The target was the type I-E CRISPR-associated protein Cse2/CasB from Gammaproteobacteria: MTYWKLSDDERDKLKSWWVWLDDNCGDRAILRRASSPDDILLSEAFSKFIKQMPATWLSGERIQYTDASMIAAVVARIKVHNEKQSFAKSLAVPSGDKSNHPLSELRFSQLQKSRSEQEFFTRICRAIQLIGGKVNIISITEDMLQWLLEFRQGQARKPQQRLAVRWANDYYANLKN

The starting design was a 69-residue minibinder with two helices: DERLARLRRQLRRLARRLRRTLAALRRVNAEDPDSDESAADQRRRAERYRRSANDILGAIFRVWDEMEQ

This is the structural model for those sequences.
């Protein structure tokens, strides 16, 4: 079973780093302006990110650096950490903010069926924008890592192991037209 | 000084290697294999490039650490 799950330490350090960006707006701006995850790999902003994560991230044992750069670039765009719901639920149901526009079924399908890592990065950044930047940091990080794993290794034959099935359950169970 | 100049040269070499490795990975990922065997081969080659990129970035981080001491 190859489901991504962050440890408690990873969750705490990722959230602490995200809070740290409020006091380090130059670093945040570099990460937010990335057109691709590769853009930031040689930046000091990314170096500081990786050094604030657990040692197994710094060594490259837990996560590939190119995947960590996607996480840093995407998470830097989050305005408010939404602890109360999954990323996929947030695509269907606003977090109580009437100005939010949930992701349409077409856009949801397009995100799931991204044909490259770059296309996925662009679409997930757009999704964050469309839901108003209120995102569960832990949920979206686990989802991104799972998407990358499945993109490279193929989807599991058992539907319940697939990211698409978990997302469909969260999205369609909460969809209100 | 001499030490920092050496470390900066090392960083430039590592950065060039990283860019080449990432370009190669993109080319492998853009292939459209037409069999289970060629798809498995593509995955193995992509994994080798990703591991190489990880090793190069690890080296870059170590050089950055050395420059800060």
């Amino acid at each position: 079973m190859t489901y991504w799950k962050l440890s408690d330490d990873e969750r705490d350090k990722l959230k602490s780093w995200w809070v740290w960006l409020d006091d380090n707006c130059g670093d945040r701006a570099i990460l937010r302006r990335a057109s691709s995850p590769d853009d930031i790999l040689l930046s000091e902003a990314f170096s500081k990110f990786i050094k604030q994560m657990p040692a197994t991230w710094l060594s490259g044992e837990r996560i590939q650096y190119t995947d960590a750069s996607m996480i840093a670039a995407v998470v830097a765009r989050i305005k408010v950490h939404n602890e109360k719901q999954s990323f996929a639920k947030s695509l269907a149901v606003p977090s109580g903010d009437k100005s939010n526009h949930p992701l349409s079924e077409l856009r949801f399908s397009q995100l799931q069926k991204s044909r490259s890592e770059q296309e996925f990065f662009t679409r997930i950044c757009r999704a964050i924008q469309l839901i108003g930047g209120k995102v569960n940091i832990i949920s979206i990080t686990e989802d991104m890592l799972q998407w990358l794993l499945e993109f490279r290794q193929g989807q599991a034959r058992k539907p319940q192991q697939r990211l698409a099935v978990r997302w469909a359950n969260d999205y369609y169970a909460n969809l209100k037209n | 000084d001499e030490r920092l100049a050496r470390l900066r040269r090392q960083l430039r070499r590592l950065a060039r290697r990283l860019r080449r490795t990432l370009a190669a990975l993109r080319r492998v990922n853009a292939e459209d294999p037409d069999s289970d065997e060629s798809a498995a081969d593509q995955r193995r080659r992509a994994e080798r490039y990703r591991r190489s990129a990880n090793d190069i970035l690890g080296a870059i981080f170590r050089v950055w650490d050395e420059m800060e001491q």

On the binder's first helix, Ala15 and Leu18 rested against target Leu42, while Leu22 and Arg26 met target Asp38. The second helix laid Leu57, Ile60, Phe61 and Trp64 across a largely hydrophobic target patch formed by Leu41, Leu42, Phe46, Ser47, Ile50 and Tyr65. Polar target residues, including Lys51, Gln64 and Arg152, completed the site. All structures and effects on binding described here were computed, not measured.

The first mutant changed the binder's leucine 18 to tyrosine, at a position touching target Leu42. With this replacement, predicted affinity fell steeply. No reliable bound arrangement emerged, suggesting that tyrosine's size or its hydroxyl suited this nonpolar spot poorly.

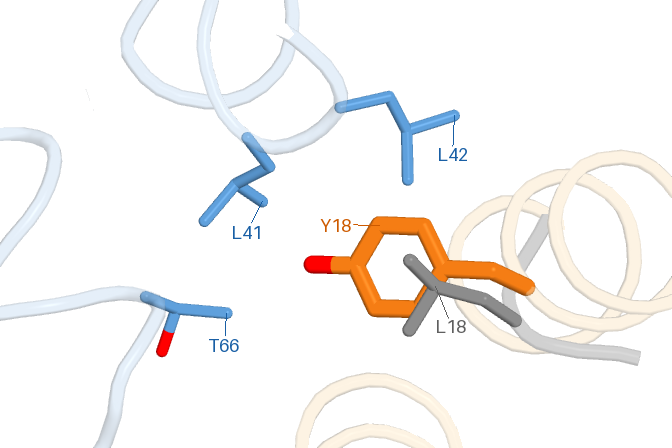
Leucine 18 to tyrosine, with the old side chain gray, the new one orange, and target Leu41, Leu42 and Thr66 blue. In every panel, a dashed line is a polar contact in that particular model; some don't hold up in repeat predictions, and the text doesn't count them.

Glutamine 10 to arginine altered a first-helix residue with no lasting target contact. The modelled interface was plausibly as stable as before. Arginine found no partner either, which probably left its charge with little to do.

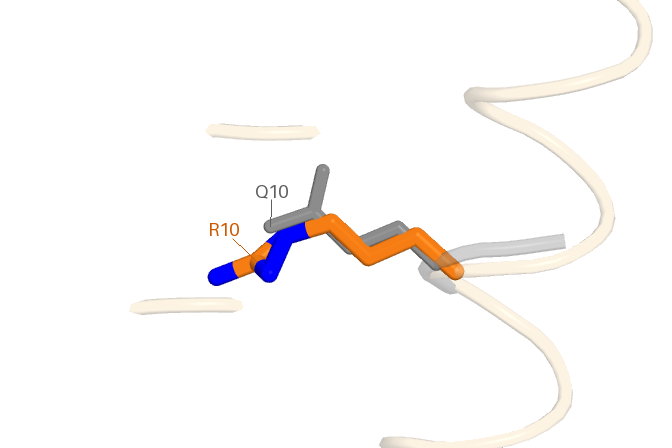
Glutamine 10 to arginine, with no target residue near enough to draw.

Leucine 18 to phenylalanine revisited the contact with target Leu42. This binder was predicted to engage the target about as tightly as the current lead, still the starting design. The ring reached target Leu41 as well as Leu42, and binder Arg50 gained a salt bridge to target Glu117, but the replacement was not kept. Since a ring was tolerated, tyrosine's hydroxyl was the likelier cause of the earlier loss.

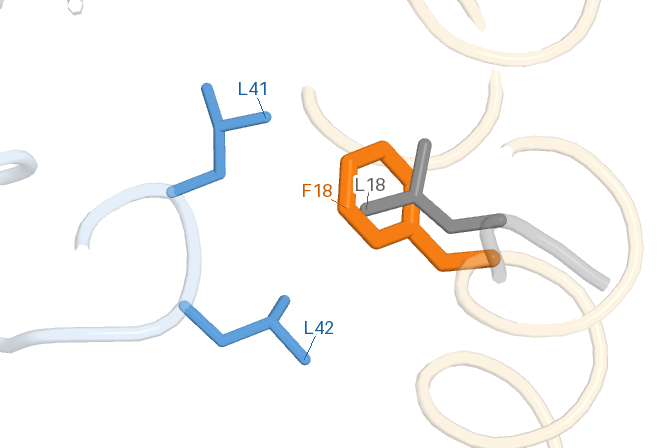
Leucine 18 to phenylalanine, beside target Leu41 and Leu42.

Three second-helix replacements came together: asparagine 54 to tryptophan, glycine 58 to aspartate and isoleucine 60 to leucine. Asn54 had lain against target Gln64 and Tyr65, hydrogen bonding to the latter's backbone, while Gly58 grazed target Tyr65 and Ile60 touched target Leu42. With all three present, the binder's hold was expected to loosen greatly. Its position became uncertain, perhaps through crowding or the lost hydrogen bond, though no single replacement could be blamed.

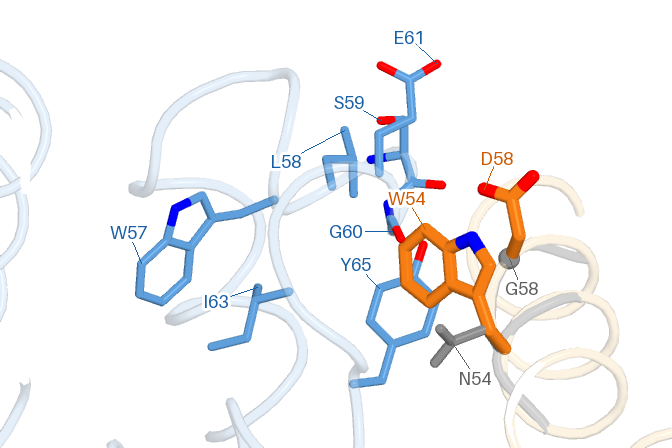
Asparagine 54 to tryptophan and glycine 58 to aspartate, overlaid on the earlier design's pose near target Trp57, Leu58, Glu61 and Tyr65.

Arginine 50 to glycine removed a second-helix side chain that hydrogen bonded to target Gln64 and leaned on target Arg152 despite their like charges. With glycine introduced, computed affinity dropped sharply. The binder could not be placed reliably, possibly because glycine both gave up those contacts and made the helix more flexible.

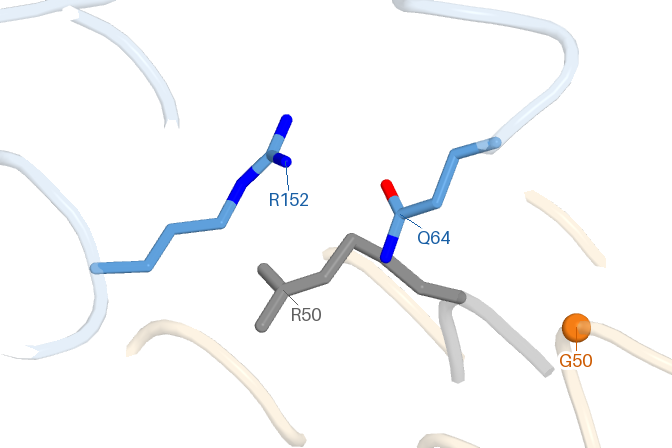
Arginine 50 to glycine, near target Gln64 and Arg152.

Arginine 50 to serine put a small polar group at the same position, facing target Gln64 and Arg152. The modelled interface was plausibly far less stable. Again no dependable pose appeared, so the loss of arginine's reach and charge seemed a better explanation than glycine's flexibility alone.

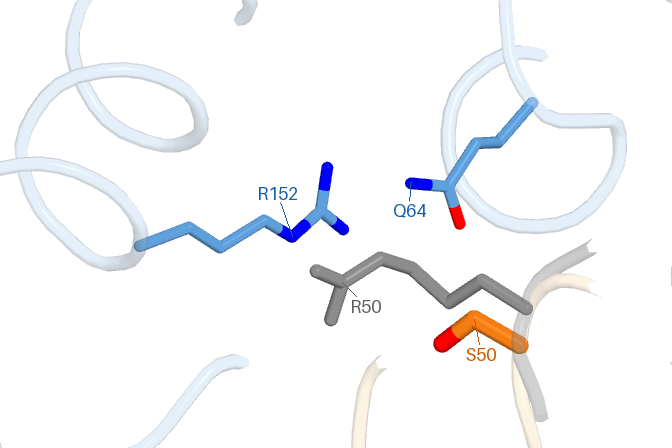
Arginine 50 to serine, near target Gln64 and Arg152.

Tryptophan 64 to glutamate exchanged a second-helix ring that rested on target Leu42 and Ser47. The binder bearing it was predicted to engage the target more tightly than the current lead, and took its place. Glu64 formed a salt bridge with target Lys51, a charge match that may explain the gain. Other contacts shifted too: binder Arg19 met target Leu42, and binder Asn54 bonded to the backbone of target Thr66. Binder Arg50 left target Gln64 for Glu117, while binder Arg26 lost its bridge to target Asp38.

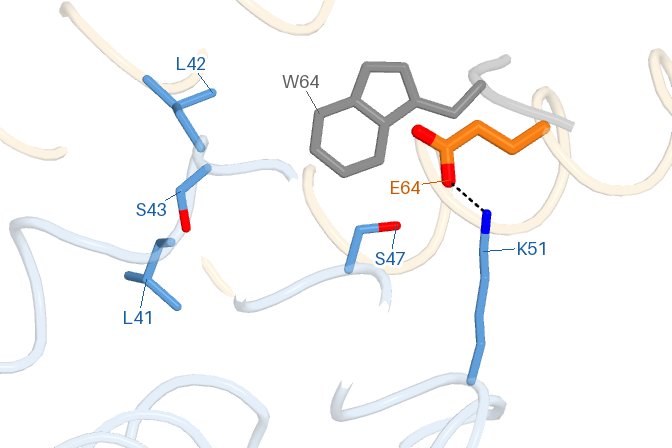
Tryptophan 64 to glutamate, near target Leu42, Ser47 and Lys51.

On this background, arginine 51 to aspartate reversed the charge of a second-helix residue that had no regular target partner. The binder's hold was expected to tighten, and this mutant became the current lead. Asp51 only brushed target Gln64, so direct contacts did not explain the improvement.

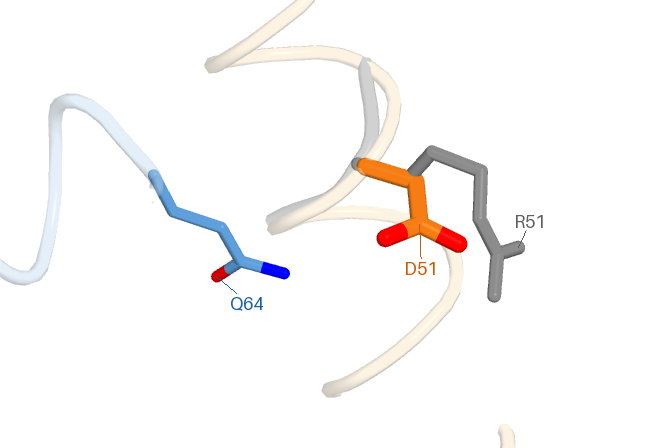
Arginine 51 to aspartate, beside target Gln64.

The next mutant combined leucine 25 to lysine, glutamate 64 to tryptophan and methionine 67 to isoleucine. Leu25, on the first helix, had scarcely reached target Asp38, Glu64 had paired with target Lys51, and Met67 had made no consistent contact. With these introduced, predicted affinity rose, and all three were carried forward. Lys25 formed a salt bridge with target Asp38, Trp64 settled against target Ser47, and Ile67 remained unengaged. Binder Ala15 and Arg50 also recovered their contacts with target Leu42 and Gln64, respectively. Facing an aspartate with lysine instead of leucine plausibly helped, but its share was not isolated.

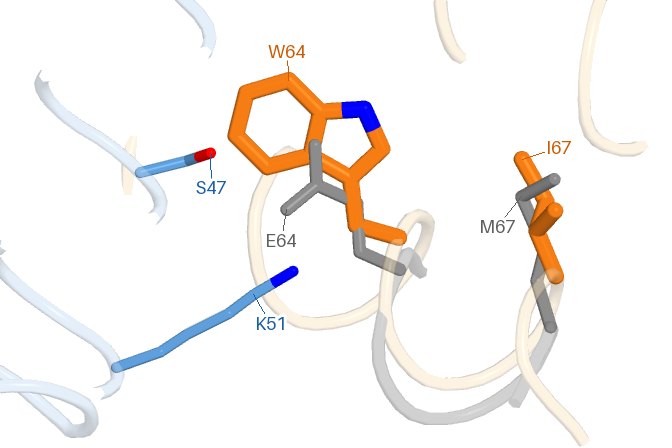
Glutamate 64 to tryptophan and methionine 67 to isoleucine, with target Ser47 and Lys51.

Alanine 15 to glycine came with isoleucine 60 to valine and arginine 62 to glutamate. Ala15 had sat against target Leu42, which Ile60 by now touched only lightly, and Arg62 had no stable partner. The modelled interface was plausibly less stable, so the current lead stayed. Gly15 hardly reached target Leu42, and neither Val60 nor Glu62 held a contact. Thinner packing around that leucine was one possible cause.

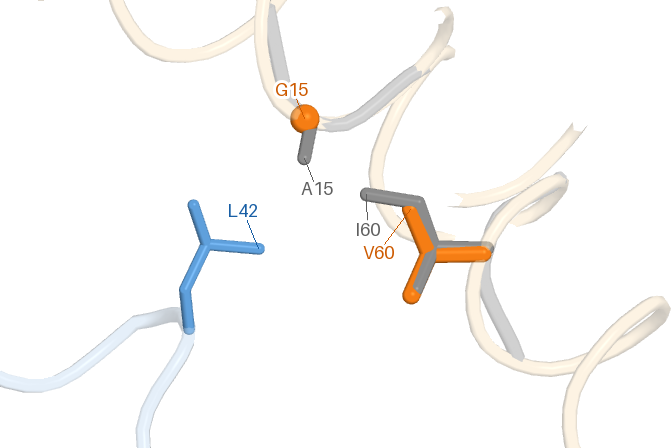
Alanine 15 to glycine and isoleucine 60 to valine, around target Leu42.

Serine 38 to glycine changed a second-helix position away from the target. This binder was predicted to engage about as tightly as the current lead and was set aside. Glycine likewise touched nothing on the target, probably explaining the indifference.

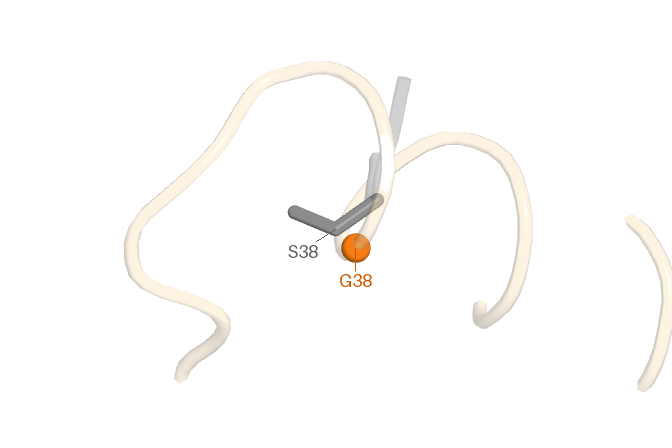
Serine 38 to glycine, with no target residue within drawing range.

Leucine 57 to histidine altered a second-helix residue nestled against target Leu41 and Tyr65. With histidine present, the binder's hold was expected to loosen severely. Yet His57 kept both contacts, reached target Phe46 and hydrogen bonded to the backbone of target Leu41, while binder Asn54 gained a bond to target Gln64. Burying a polar ring among hydrophobic groups probably cost more than the added contacts repaid.

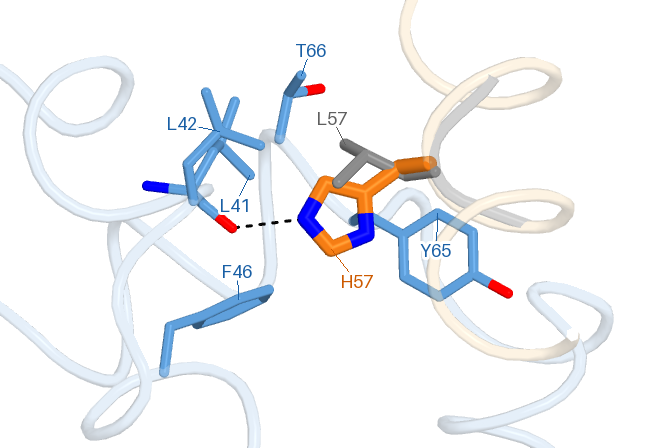
Leucine 57 to histidine, among target Leu41, Phe46 and Tyr65.

Alanine 59 to glutamine lengthened a second-helix side chain that lacked any persistent target contact. Computed affinity held roughly steady, and the replacement was not adopted. Glutamine's extra length apparently brought no partner within reach.

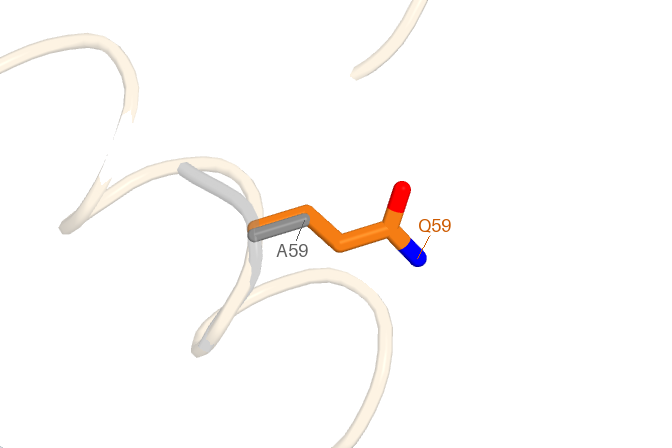
Alanine 59 to glutamine, with no target residue close enough to show.

Alanine 15 to glycine was then combined with asparagine 29 to glutamine and arginine 50 to asparagine. Ala15 had touched target Leu42, and Asn29 had been unengaged. Arg50 had bonded to target Gln64, paired with target Glu117 and lain against target Thr66 and Arg152. The modelled interface was plausibly less stable than the current lead's. Asn50 hydrogen bonded to target Gln64 and Thr66, while Gly15 and Gln29 merely skimmed target Leu42 and Glu117, respectively. The lost salt bridge and the missing alanine methyl could each have contributed.

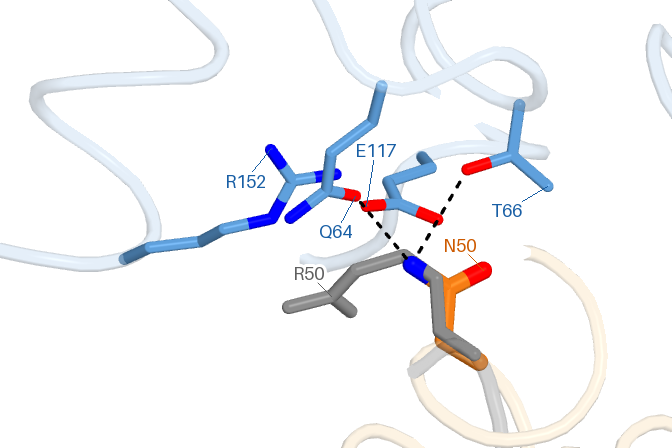
Arginine 50 to asparagine, among target Gln64, Thr66, Glu117 and Arg152.

Aspartate 1 to serine changed the binder's amino terminus, which had no sustained contact with the target. Predicted binding was about as tight as for the current lead, which was retained. Serine also stayed clear, suggesting that this position mattered little.

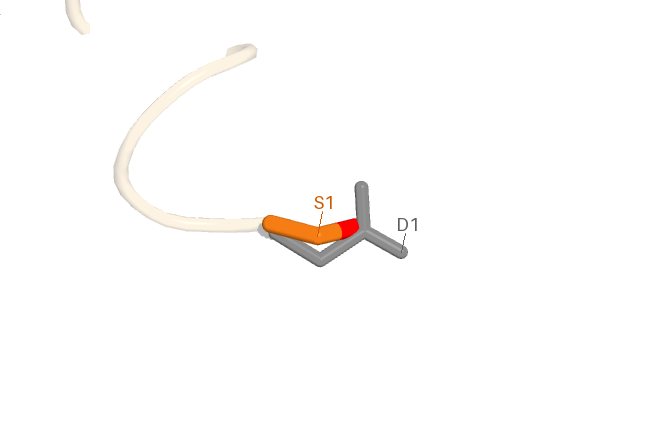
Aspartate 1 to serine, with no target residue near enough to appear.

Another mutant joined asparagine 54 to valine, leucine 57 to tyrosine and glutamate 68 to aspartate. Asn54 had hydrogen bonded to target Tyr65 and Thr66, Leu57 had pressed against target Leu41 and Tyr65, and Glu68 had formed a salt bridge with target Lys51. The binder's hold was expected to loosen drastically. No trustworthy complex emerged. Valine's inability to form side-chain hydrogen bonds, tyrosine's bulk and aspartate's shorter reach were all possible causes.

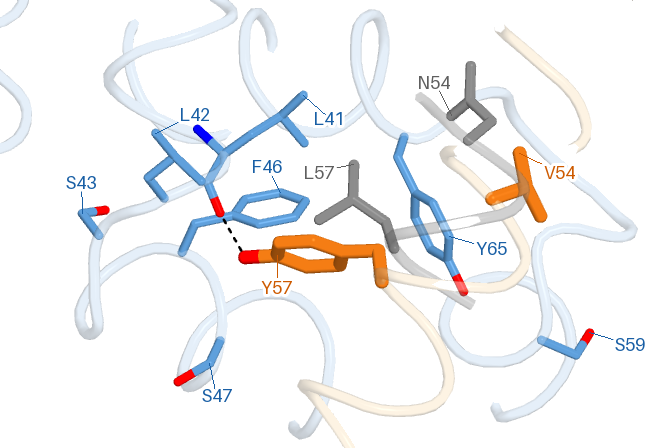
Leucine 57 to tyrosine and asparagine 54 to valine, near target Leu41, Phe46 and Tyr65.

The best design overall, predicted to bind far better than the start, carried leucine 25 to lysine, arginine 51 to aspartate and methionine 67 to isoleucine, with Trp64 restored: DERLARLRRQLRRLARRLRRTLAAKRRVNAEDPDSDESAADQRRRAERYRDSANDILGAIFRVWDEIEQ

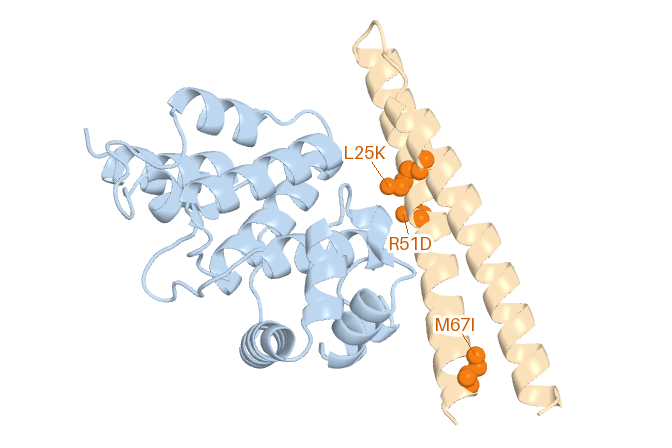
The final complex, with the target pale blue, the binder pale orange and side chains that differ from the start as orange spheres.

Against this target, the predictions favored a nonpolar center bordered by matched polar groups. Binder Ala15, Leu18, Leu22 and Leu57 covered target Leu41 and Leu42, and binder Phe61, never varied, lay against target Phe46, Ile50 and Tyr65. Around them, the favored binder offered a long, positive Arg50 to target Gln64 and Glu117, a hydrogen-bonding Asn54 to the target backbone at Tyr65 and Thr66, Lys25 to target Asp38, and an acidic side chain to target Lys51. Aspartate was preferred to arginine at binder position 51, while position 64 accommodated glutamate or tryptophan. The predictions argued against polar rings at binder positions 18 and 57, very small residues at 50 and, less certainly, trimming side chains around target Leu42 or replacing binder Asn54 with a hydrophobic residue.